# A helical minibinder against a bacterial clan AA aspartic protease

A methionine on a helix of the target, a bacterial clan AA aspartic protease, lies where the first and third helices of an 84-residue minibinder meet its surface. Around it are valines, aromatic rings and several charged side chains.

Target sequence: MGLTYAELKIENLFNNRSLQISALVDSGSVFMTIPEHIAAQLGFDSEEASTREVVLANAHRAVVPMVGPVRVWFGGRYCDLSALVLGDEPLLGAVPMEMMDLVRSPATQNLSVNPASPYIPVALTK

Starting binder sequence: SDEEKIRMLELYDFAEDTYLIQENMVNELRENGEDSEEIFDAFEELERRFEEVKEAYEGDDAEEIEEAVKKFIRAYRALKRRIN

Structure prediction before any mutation:
């Protein structure tokens, strides 16, 4: 099974810092996840962040920092949510995909905006 | 199972966090005079769907909380279209 990456912009809504990131599209993951170095570059202090208990892919439990709100952009869509601070690469899980109304192509596995979805004008965001 | 209970808590925590983020945004719009009846109505729907997530979590029913969270996310999308 091939890996699919999505090119995202992620933005800290408190200070308006933003980064372009490449996130693994992971339908087995539920949430938005970013590594600590990305959280730090965005200006979050992971050591003072609230925490959340999660079940990892290996079925082990962990208590991890949660930072936000972040604004995550894909194409002309965005969502605002908190992100878990975990691992060594960003993960785009099912929830942020649902929040942005994204779909995967059955043929290519590429991510795209649901063509039936209402229009969000990107040109108005400067 | 313990894994199922953690997943239910993860979904509840997600919904609560997302609701509070949107509540803060709607409050800021109101303070700035940028709210509208459409935004208020969409936020009330988000609030109703969050209440359903809470009820499903208290009922300890994993399938019910997943369904409630899907409805909550749809209400989130409707609100965001209005805030835009």
């Amino acid at each position: 099974m091939g890996l699919t990456y999505a090119e995202l912009k992620i933005e800290n809504l408190f200070n308006n810092r933003s980064l372009q990131i490449s996130a693994l599209v992971d339908s087995g993951s539920v949430f938005m996840t970013i590594p600590e170095h990305i959280a730090a570059q965005l200006g979050f202090d992971s050591e003072e962040a609230s925490t959340r208990e999660v079940v990892l892919a290996n079925a082990h439990r962990a208590v991890v920092p949660m930072v936000g709100p972040v604004r995550v952009w894909f194409g002309g869509r965005y969502c605002d949510l908190s992100a878990l601070v975990l691992g060594d690469e960003p993960l785009l899980g099912a929830v942020p995909m649902e929040m942005m109304d994204l779909v995967r192509s059955p043929a290519t596995q590429n991510l795209s905006v649901n063509p039936a979805s209402p229009y969000i004008p990107v040109a108005l965001t400067k | 199972s313990d894994e199922e209970k953690i997943r239910m808590l993860e979904l509840y925590d997600f919904a609560e966090d997302t609701y509070l983020i949107q509540e803060n945004m709607v409050n800021e719009l109101r303070e700035n005079g940028e709210d509208s009846e459409e935004i208020f109505d969409a936020f009330e729907e988000l609030e109703r769907r969050f209440e359903e997530v809470k009820e499903a979590y208290e009922g300890d029913d994993a399938e019910e909380i997943e369904e409630a969270v899907k409805k909550f996310i749809r209400a989130y999308r409707a609100l965001k279209r209005r805030i835009n």

Every structure and outcome here is a computational prediction about the interface, and none is measured. Each round makes changes to the parent sequence, meaning the best binder up to that point.

## The binder's tail and the middle of helix 1

Round 1 makes the changes F40D and N84Q, under which the predicted interface becomes neither stronger nor weaker. Binder position 40, on helix 2, has no lasting contact with the target either way. At the binder's tail, Asn84 only grazes target Tyr78, while the longer glutamine rests against it and forms a hydrogen bond. The pair brings no net gain, so neither change is kept.

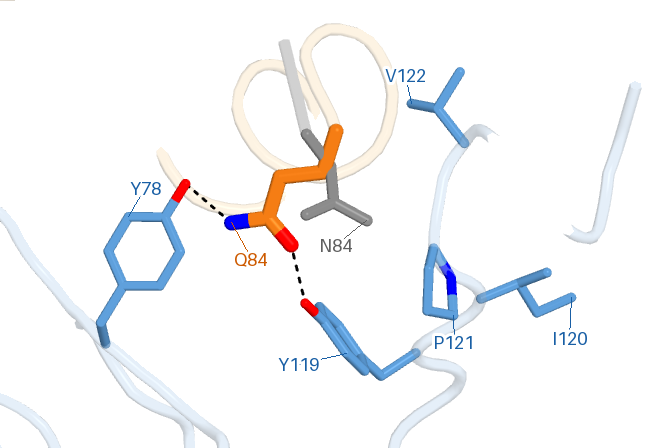
N84Q beside target Tyr78 and Tyr119, with the old side chain gray, the new one orange and target residues blue. The close-ups each come from a single predicted structure, whose polar contacts are dashed; some don't hold up in repeat predictions, and the text doesn't count them.

With D17T in round 2, modelled binding comes out far weaker than for the parent sequence. Binder Asp17, on helix 1, hydrogen-bonds to target Ser82, whereas threonine only skims target Ser82 and Met66. Its short, branched side chain probably cannot put an oxygen where the carboxylate does. Asp17 stays.

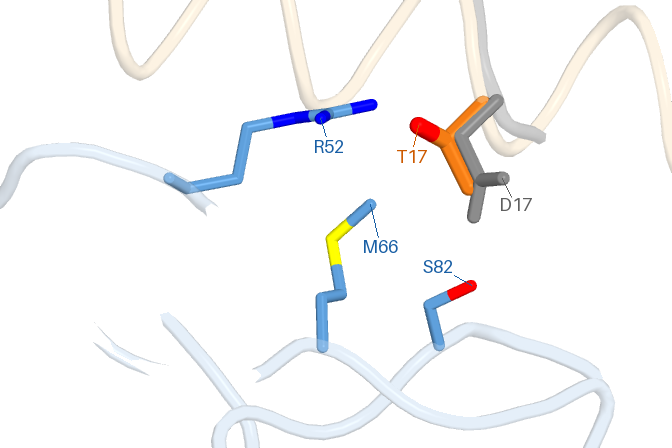
D17T near target Arg52, Met66 and Ser82.

## The target helix and the surface around target Asp80

In round 3, D2S and I73M produce much looser predicted binding than the parent sequence and are dropped. Binder Ile73, on helix 3, nestles against Val95, Glu98 and Met99 of the target helix. Methionine loses Val95, suggesting that shape matters here as well as hydrophobicity. Binder Ser2 gives up a faint contact with target Arg61, and binder Phe14 parts from target Phe31.

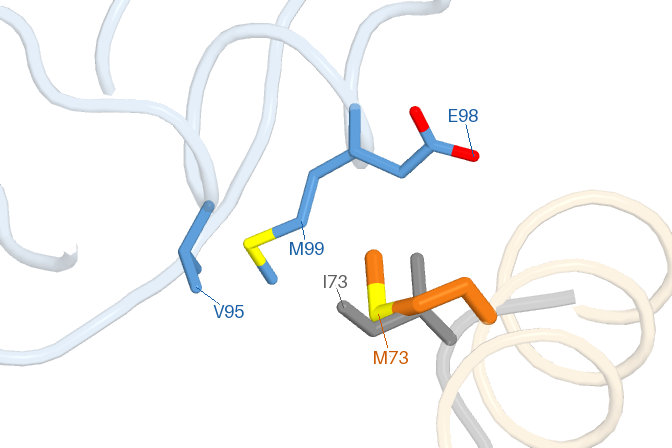
I73M facing target Val95, Glu98 and Met99.

Round 4 tries I73L and K80R, which seem to hurt computed binding badly. Binder Leu73 holds only target Glu98, losing its nonpolar partners. Binder Arg80, further along helix 3, adds a hydrogen bond to target Tyr78 but sits near the like charge of target Arg71. Binder Met25 also leaves target Asp80. Poorer packing or repulsion could explain the loss, and both changes are discarded.

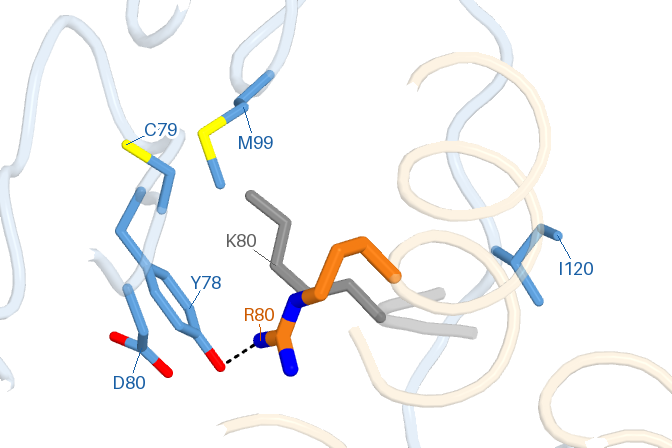
K80R beside target Tyr78, Cys79 and Asp80.

Under Q22R in round 5, the modelled interface becomes far weaker. Binder Gln22, on helix 1, hardly reaches target Asp80, and arginine forms a salt bridge with it. Meanwhile binder Phe14 loses target Phe31. The new charge pair may come at the expense of packing elsewhere, though the contacts do not fully explain so large a drop. Gln22 remains.

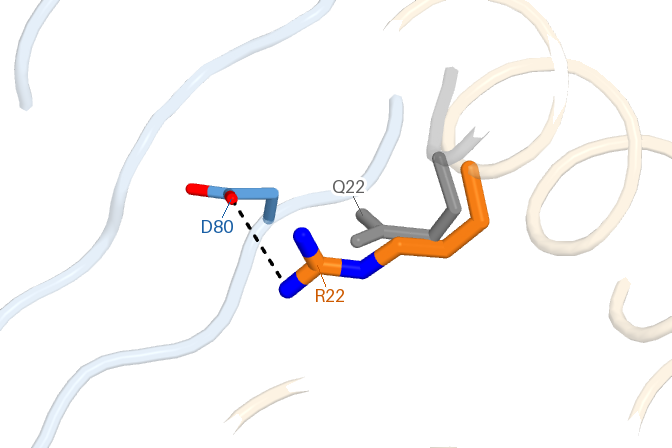
Q22R next to target Asp80.

With D17L and R81V in round 6, predicted binding comes out much weaker, and the parent sequence stands. Binder Leu17 leans on target Met66 but cannot hydrogen-bond to target Ser82. On helix 3, binder Val81 meets target Tyr119, where arginine only brushed target Pro118. The changes are not separated, but losing the Ser82 bond fits the result for D17T.

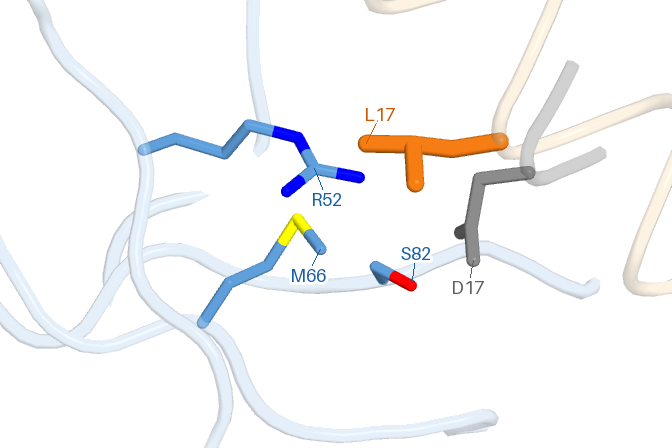
D17L among target Arg52, Met66 and Ser82.

## The edges at target Val55, Arg61 and Glu98

In round 7, I6Y produces computed binding equivalent to that of the parent sequence and is not retained. Binder Ile6, early in helix 1, lies against target Glu53, Val54, Val55 and Arg61. Tyrosine keeps the valines and hydrogen-bonds to the Val55 backbone, while binder Glu10 picks up target Val30. Gains and losses appear to cancel.

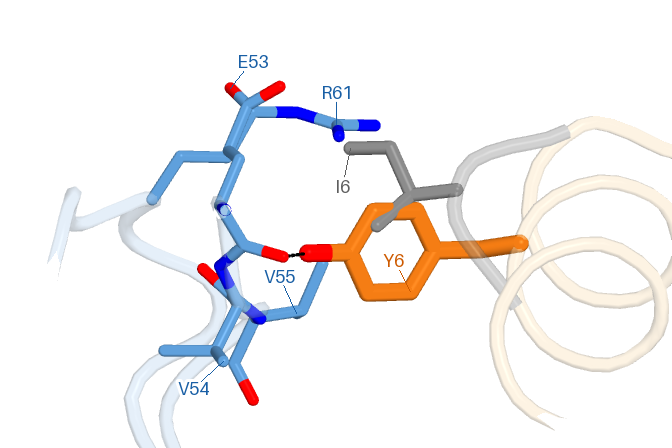
I6Y alongside target Glu53, Val54, Val55 and Arg61.

Round 8 pairs D2E with K70R, which seems neutral for predicted binding. Binder Glu2, longer than aspartate, reaches target Arg61 for a salt bridge. On helix 3, binder Arg70 just grazes target Glu98, where lysine had no stable contact. A salt bridge at the edge may be worth little because water competes for both charges. Neither change carries forward.

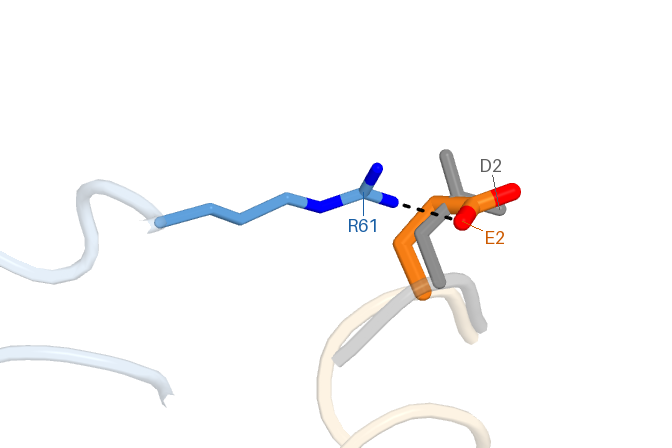
D2E next to target Arg61.

Under K70H in round 9, the predicted interface becomes stronger. Binder His70 both rests on target Glu98 and hydrogen-bonds to it. The compact ring plausibly holds a donor in place better than the flexible lysine or arginine, so geometry seems to count for more than positive charge. K70H joins the parent sequence, whose new model also shows binder Asp2 paired with target Arg61 and binder Asn84 bonded to target Tyr78.

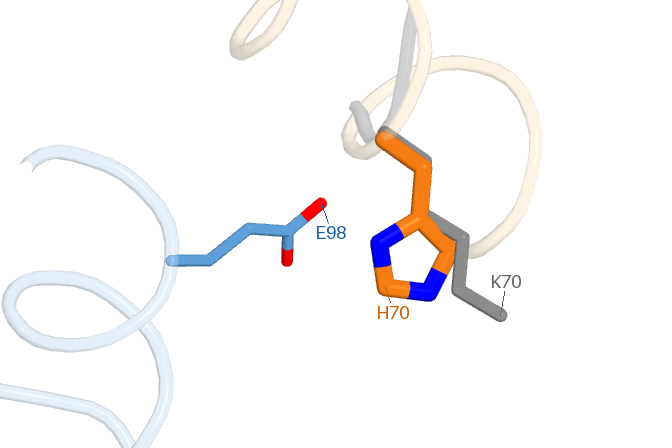
K70H beside target Glu98.

## The contact faces of helices 3 and 1

With R77H and N84D in round 10, modelled binding comes out weaker than for the new parent sequence. On helix 3, binder His77 keeps arginine's hydrogen bond to the target Glu98 backbone and its contact with target Met99, but loses the salt bridge to target Asp101. Binder Asp84 engages target Tyr78 as asparagine does, making position 77 the likelier cause. Helix 1 contacts also change, gaining target Val30 but losing the links from binder Asp2 to target Arg61 and binder Phe14 to target Phe31. Both changes are dropped.

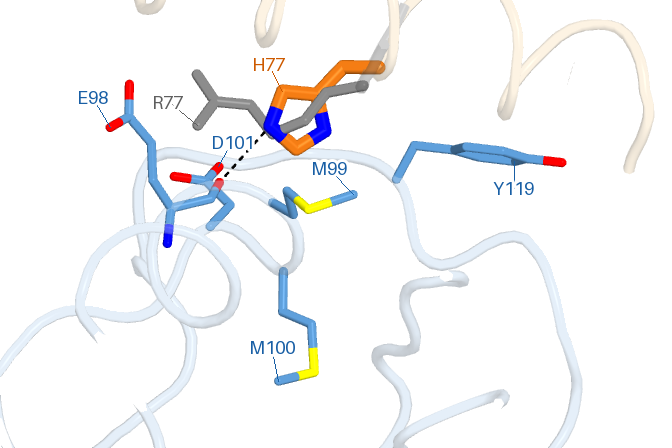
R77H near target Glu98, Met99 and Asp101.

In round 11, M25L and I73V produce far looser predicted binding and are set aside. Binder Leu25, on helix 1, scarcely reaches target Asp80, against which methionine rests. Binder Val73, one carbon smaller than isoleucine, loses target Val95. Both side chains probably fall short of their partners.

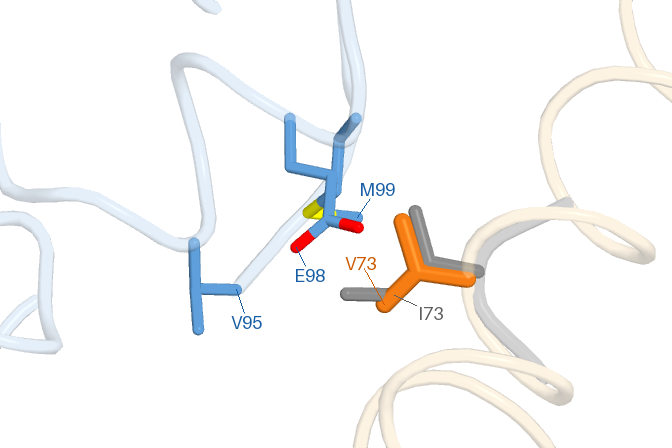
I73V facing target Val95, Glu98 and Met99.

Round 12 brings T18Y and N84S, which seem to hurt modelled binding severely. Binder Thr18, on helix 1, lightly touches target Met99, whereas tyrosine meets the target's Phe14 in a shifted pose. Binder Ser84 lets go of target Tyr78, and helix 1 loses contacts with target Arg61 and Phe31. The bulky ring may force the shift, although the lost tail contact could contribute. The parent sequence is unchanged.

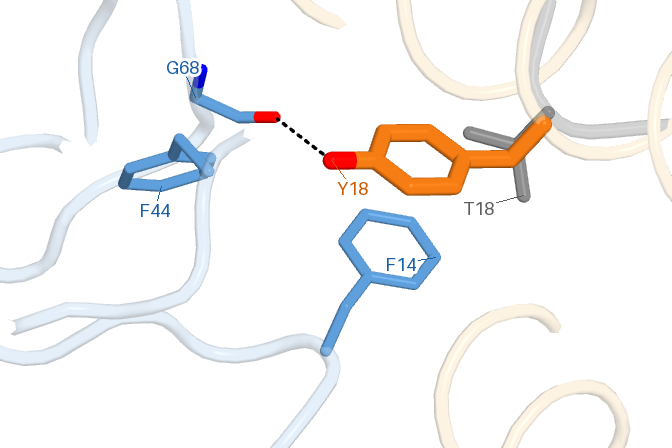
T18Y with target Phe14, Phe44 and Gly68, the old binder laid onto the new pose.

Under I6M and Y76R in round 13, the computed interface becomes much weaker, so neither is kept. Binder Tyr76, on helix 3, lies against target Cys79 and Met99 and hydrogen-bonds to the target Asp80 backbone. Arginine makes only glancing contacts, probably because a flexible, charged chain suits these sulfur-bearing neighbours less than a ring does. Binder Met6 trades target Val54 for Glu53, and binder Asp2 and Phe14 again lose target Arg61 and Phe31, respectively.

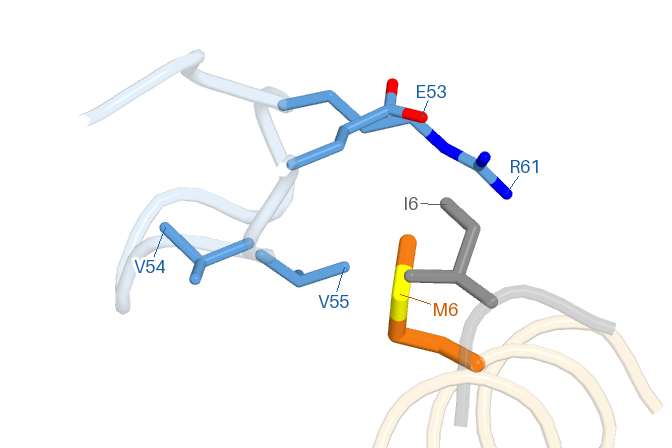
I6M alongside target Glu53, Val54, Val55 and Arg61.

With H70R and I73V in round 14, predicted binding comes out far weaker than for the parent sequence. Binder Arg70 loses histidine's hold on target Glu98, and binder Val73 loses target Val95 and Met99. The salt bridge from binder Asp2 to target Arg61 also goes. Both changes appear to loosen the grip on the target helix, and both are rejected.

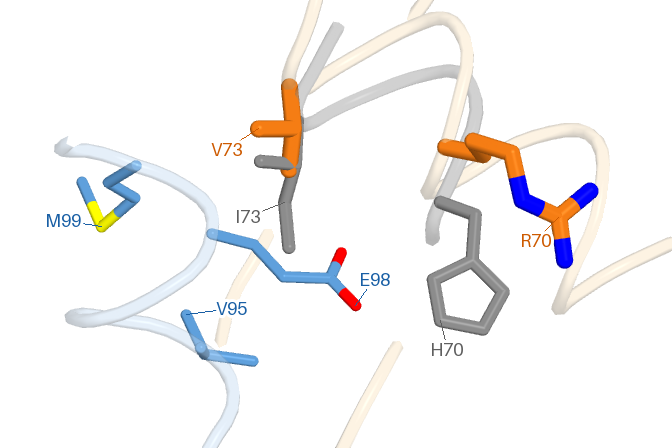
I73V and H70R facing target Val95, Glu98 and Met99.

## The patches at target Phe31 and Asp101

In round 15, I6V and E10H produce looser computed binding than the parent sequence. The smaller binder Val6 keeps target Val55 but loses Val54 and Arg61. A turn along helix 1, binder His10 still contacts target Phe31 and Val54, but its backbone partner for hydrogen bonding moves from target Val55 to Glu53. Either the thinner packing or the moved bond may be responsible, and neither change stays.

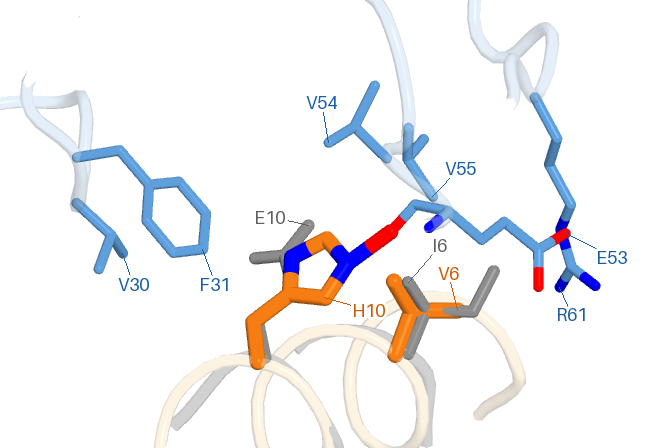
E10H and I6V near target Phe31, Glu53, Val54 and Val55.

Round 16 combines K5R and F14H, which seem to help predicted binding. Binder position 5 makes no lasting contact before or after. Binder Phe14, mid-helix 1, contacts target Phe31, Val95 and Met99, and histidine gives up Met99 while adding target Val30 and Leu81. Binder Glu10 and Leu11 also gain target Val30, and binder Asp17 gains target Met66. The smaller ring may let helix 1 settle more snugly, though its effect is not isolated from K5R. Both enter the parent sequence.

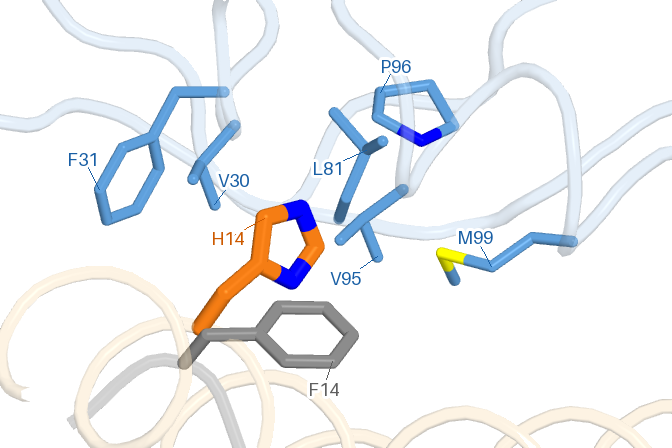
F14H among target Val30, Phe31, Leu81, Val95 and Met99.

Under R77F in round 17, the modelled interface becomes weaker. Binder Phe77 only skims target Met99, and its ring can form neither the salt bridge to target Asp101 nor the hydrogen bond to the target Glu98 backbone. Together with round 10, this suggests that the position needs arginine's reach and charge. Binder Arg77 stays.

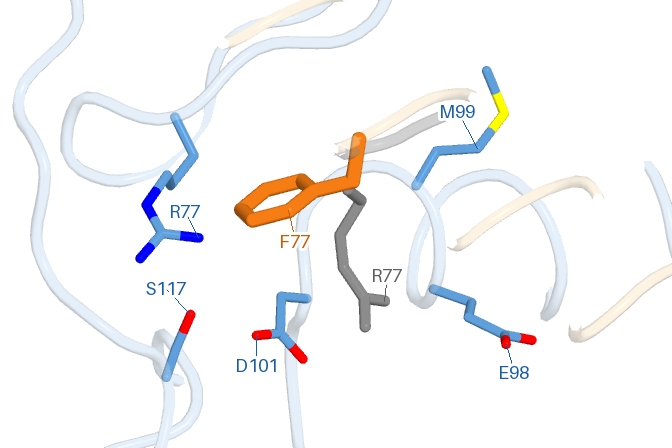
R77F near target Glu98, Met99 and Asp101.

## The whole interface

The best design overall carries K5R, F14H and K70H. It is predicted to bind far better than the starting design, and its interface is modelled with confidence.

Final binder sequence: SDEERIRMLELYDHAEDTYLIQENMVNELRENGEDSEEIFDAFEELERRFEEVKEAYEGDDAEEIEEAVHKFIRAYRALKRRIN

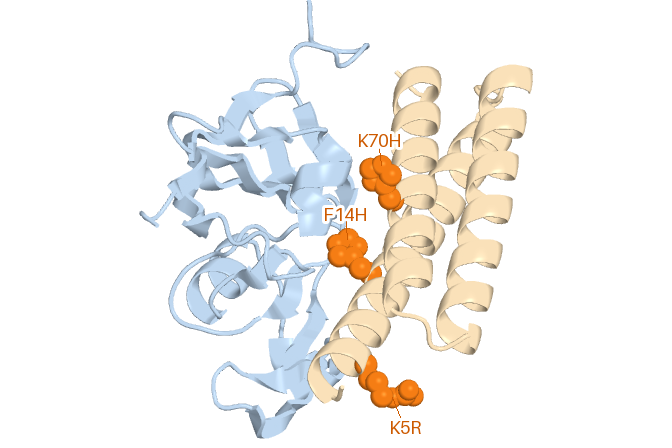
The final complex, with the target pale blue, the binder pale orange and the side chains changed by K5R, F14H and K70H as orange spheres.

On binder helix 3, the predictions favor a compact hydrogen-bonding ring, His70, at target Glu98 and a long positive side chain, Arg77, at target Asp101. Single changes support both. They also favor Ile73 against target Val95 and Met99, and Tyr76 across target Cys79 and Met99, although that evidence comes from paired changes.

On binder helix 1, they favor a short hydrogen-bond acceptor, Asp17, at target Ser82, and a modest ring, His14 (tested only with Arg5), at target Val30, Phe31 and Leu81. Binder Glu10, Ile21 and Met25 supply further packing, and position 6 accepts isoleucine or tyrosine.

The models disfavor threonine at binder position 17, arginine at 22 and phenylalanine at 77. Paired changes also argue against methionine, leucine or valine at 73, a bulky ring at 18 and arginine at 76. New polar contacts at the binder's ends bring no clear predicted gain, so the predictions favor preserving the central packing and hydrogen bonds over adding links at the rim.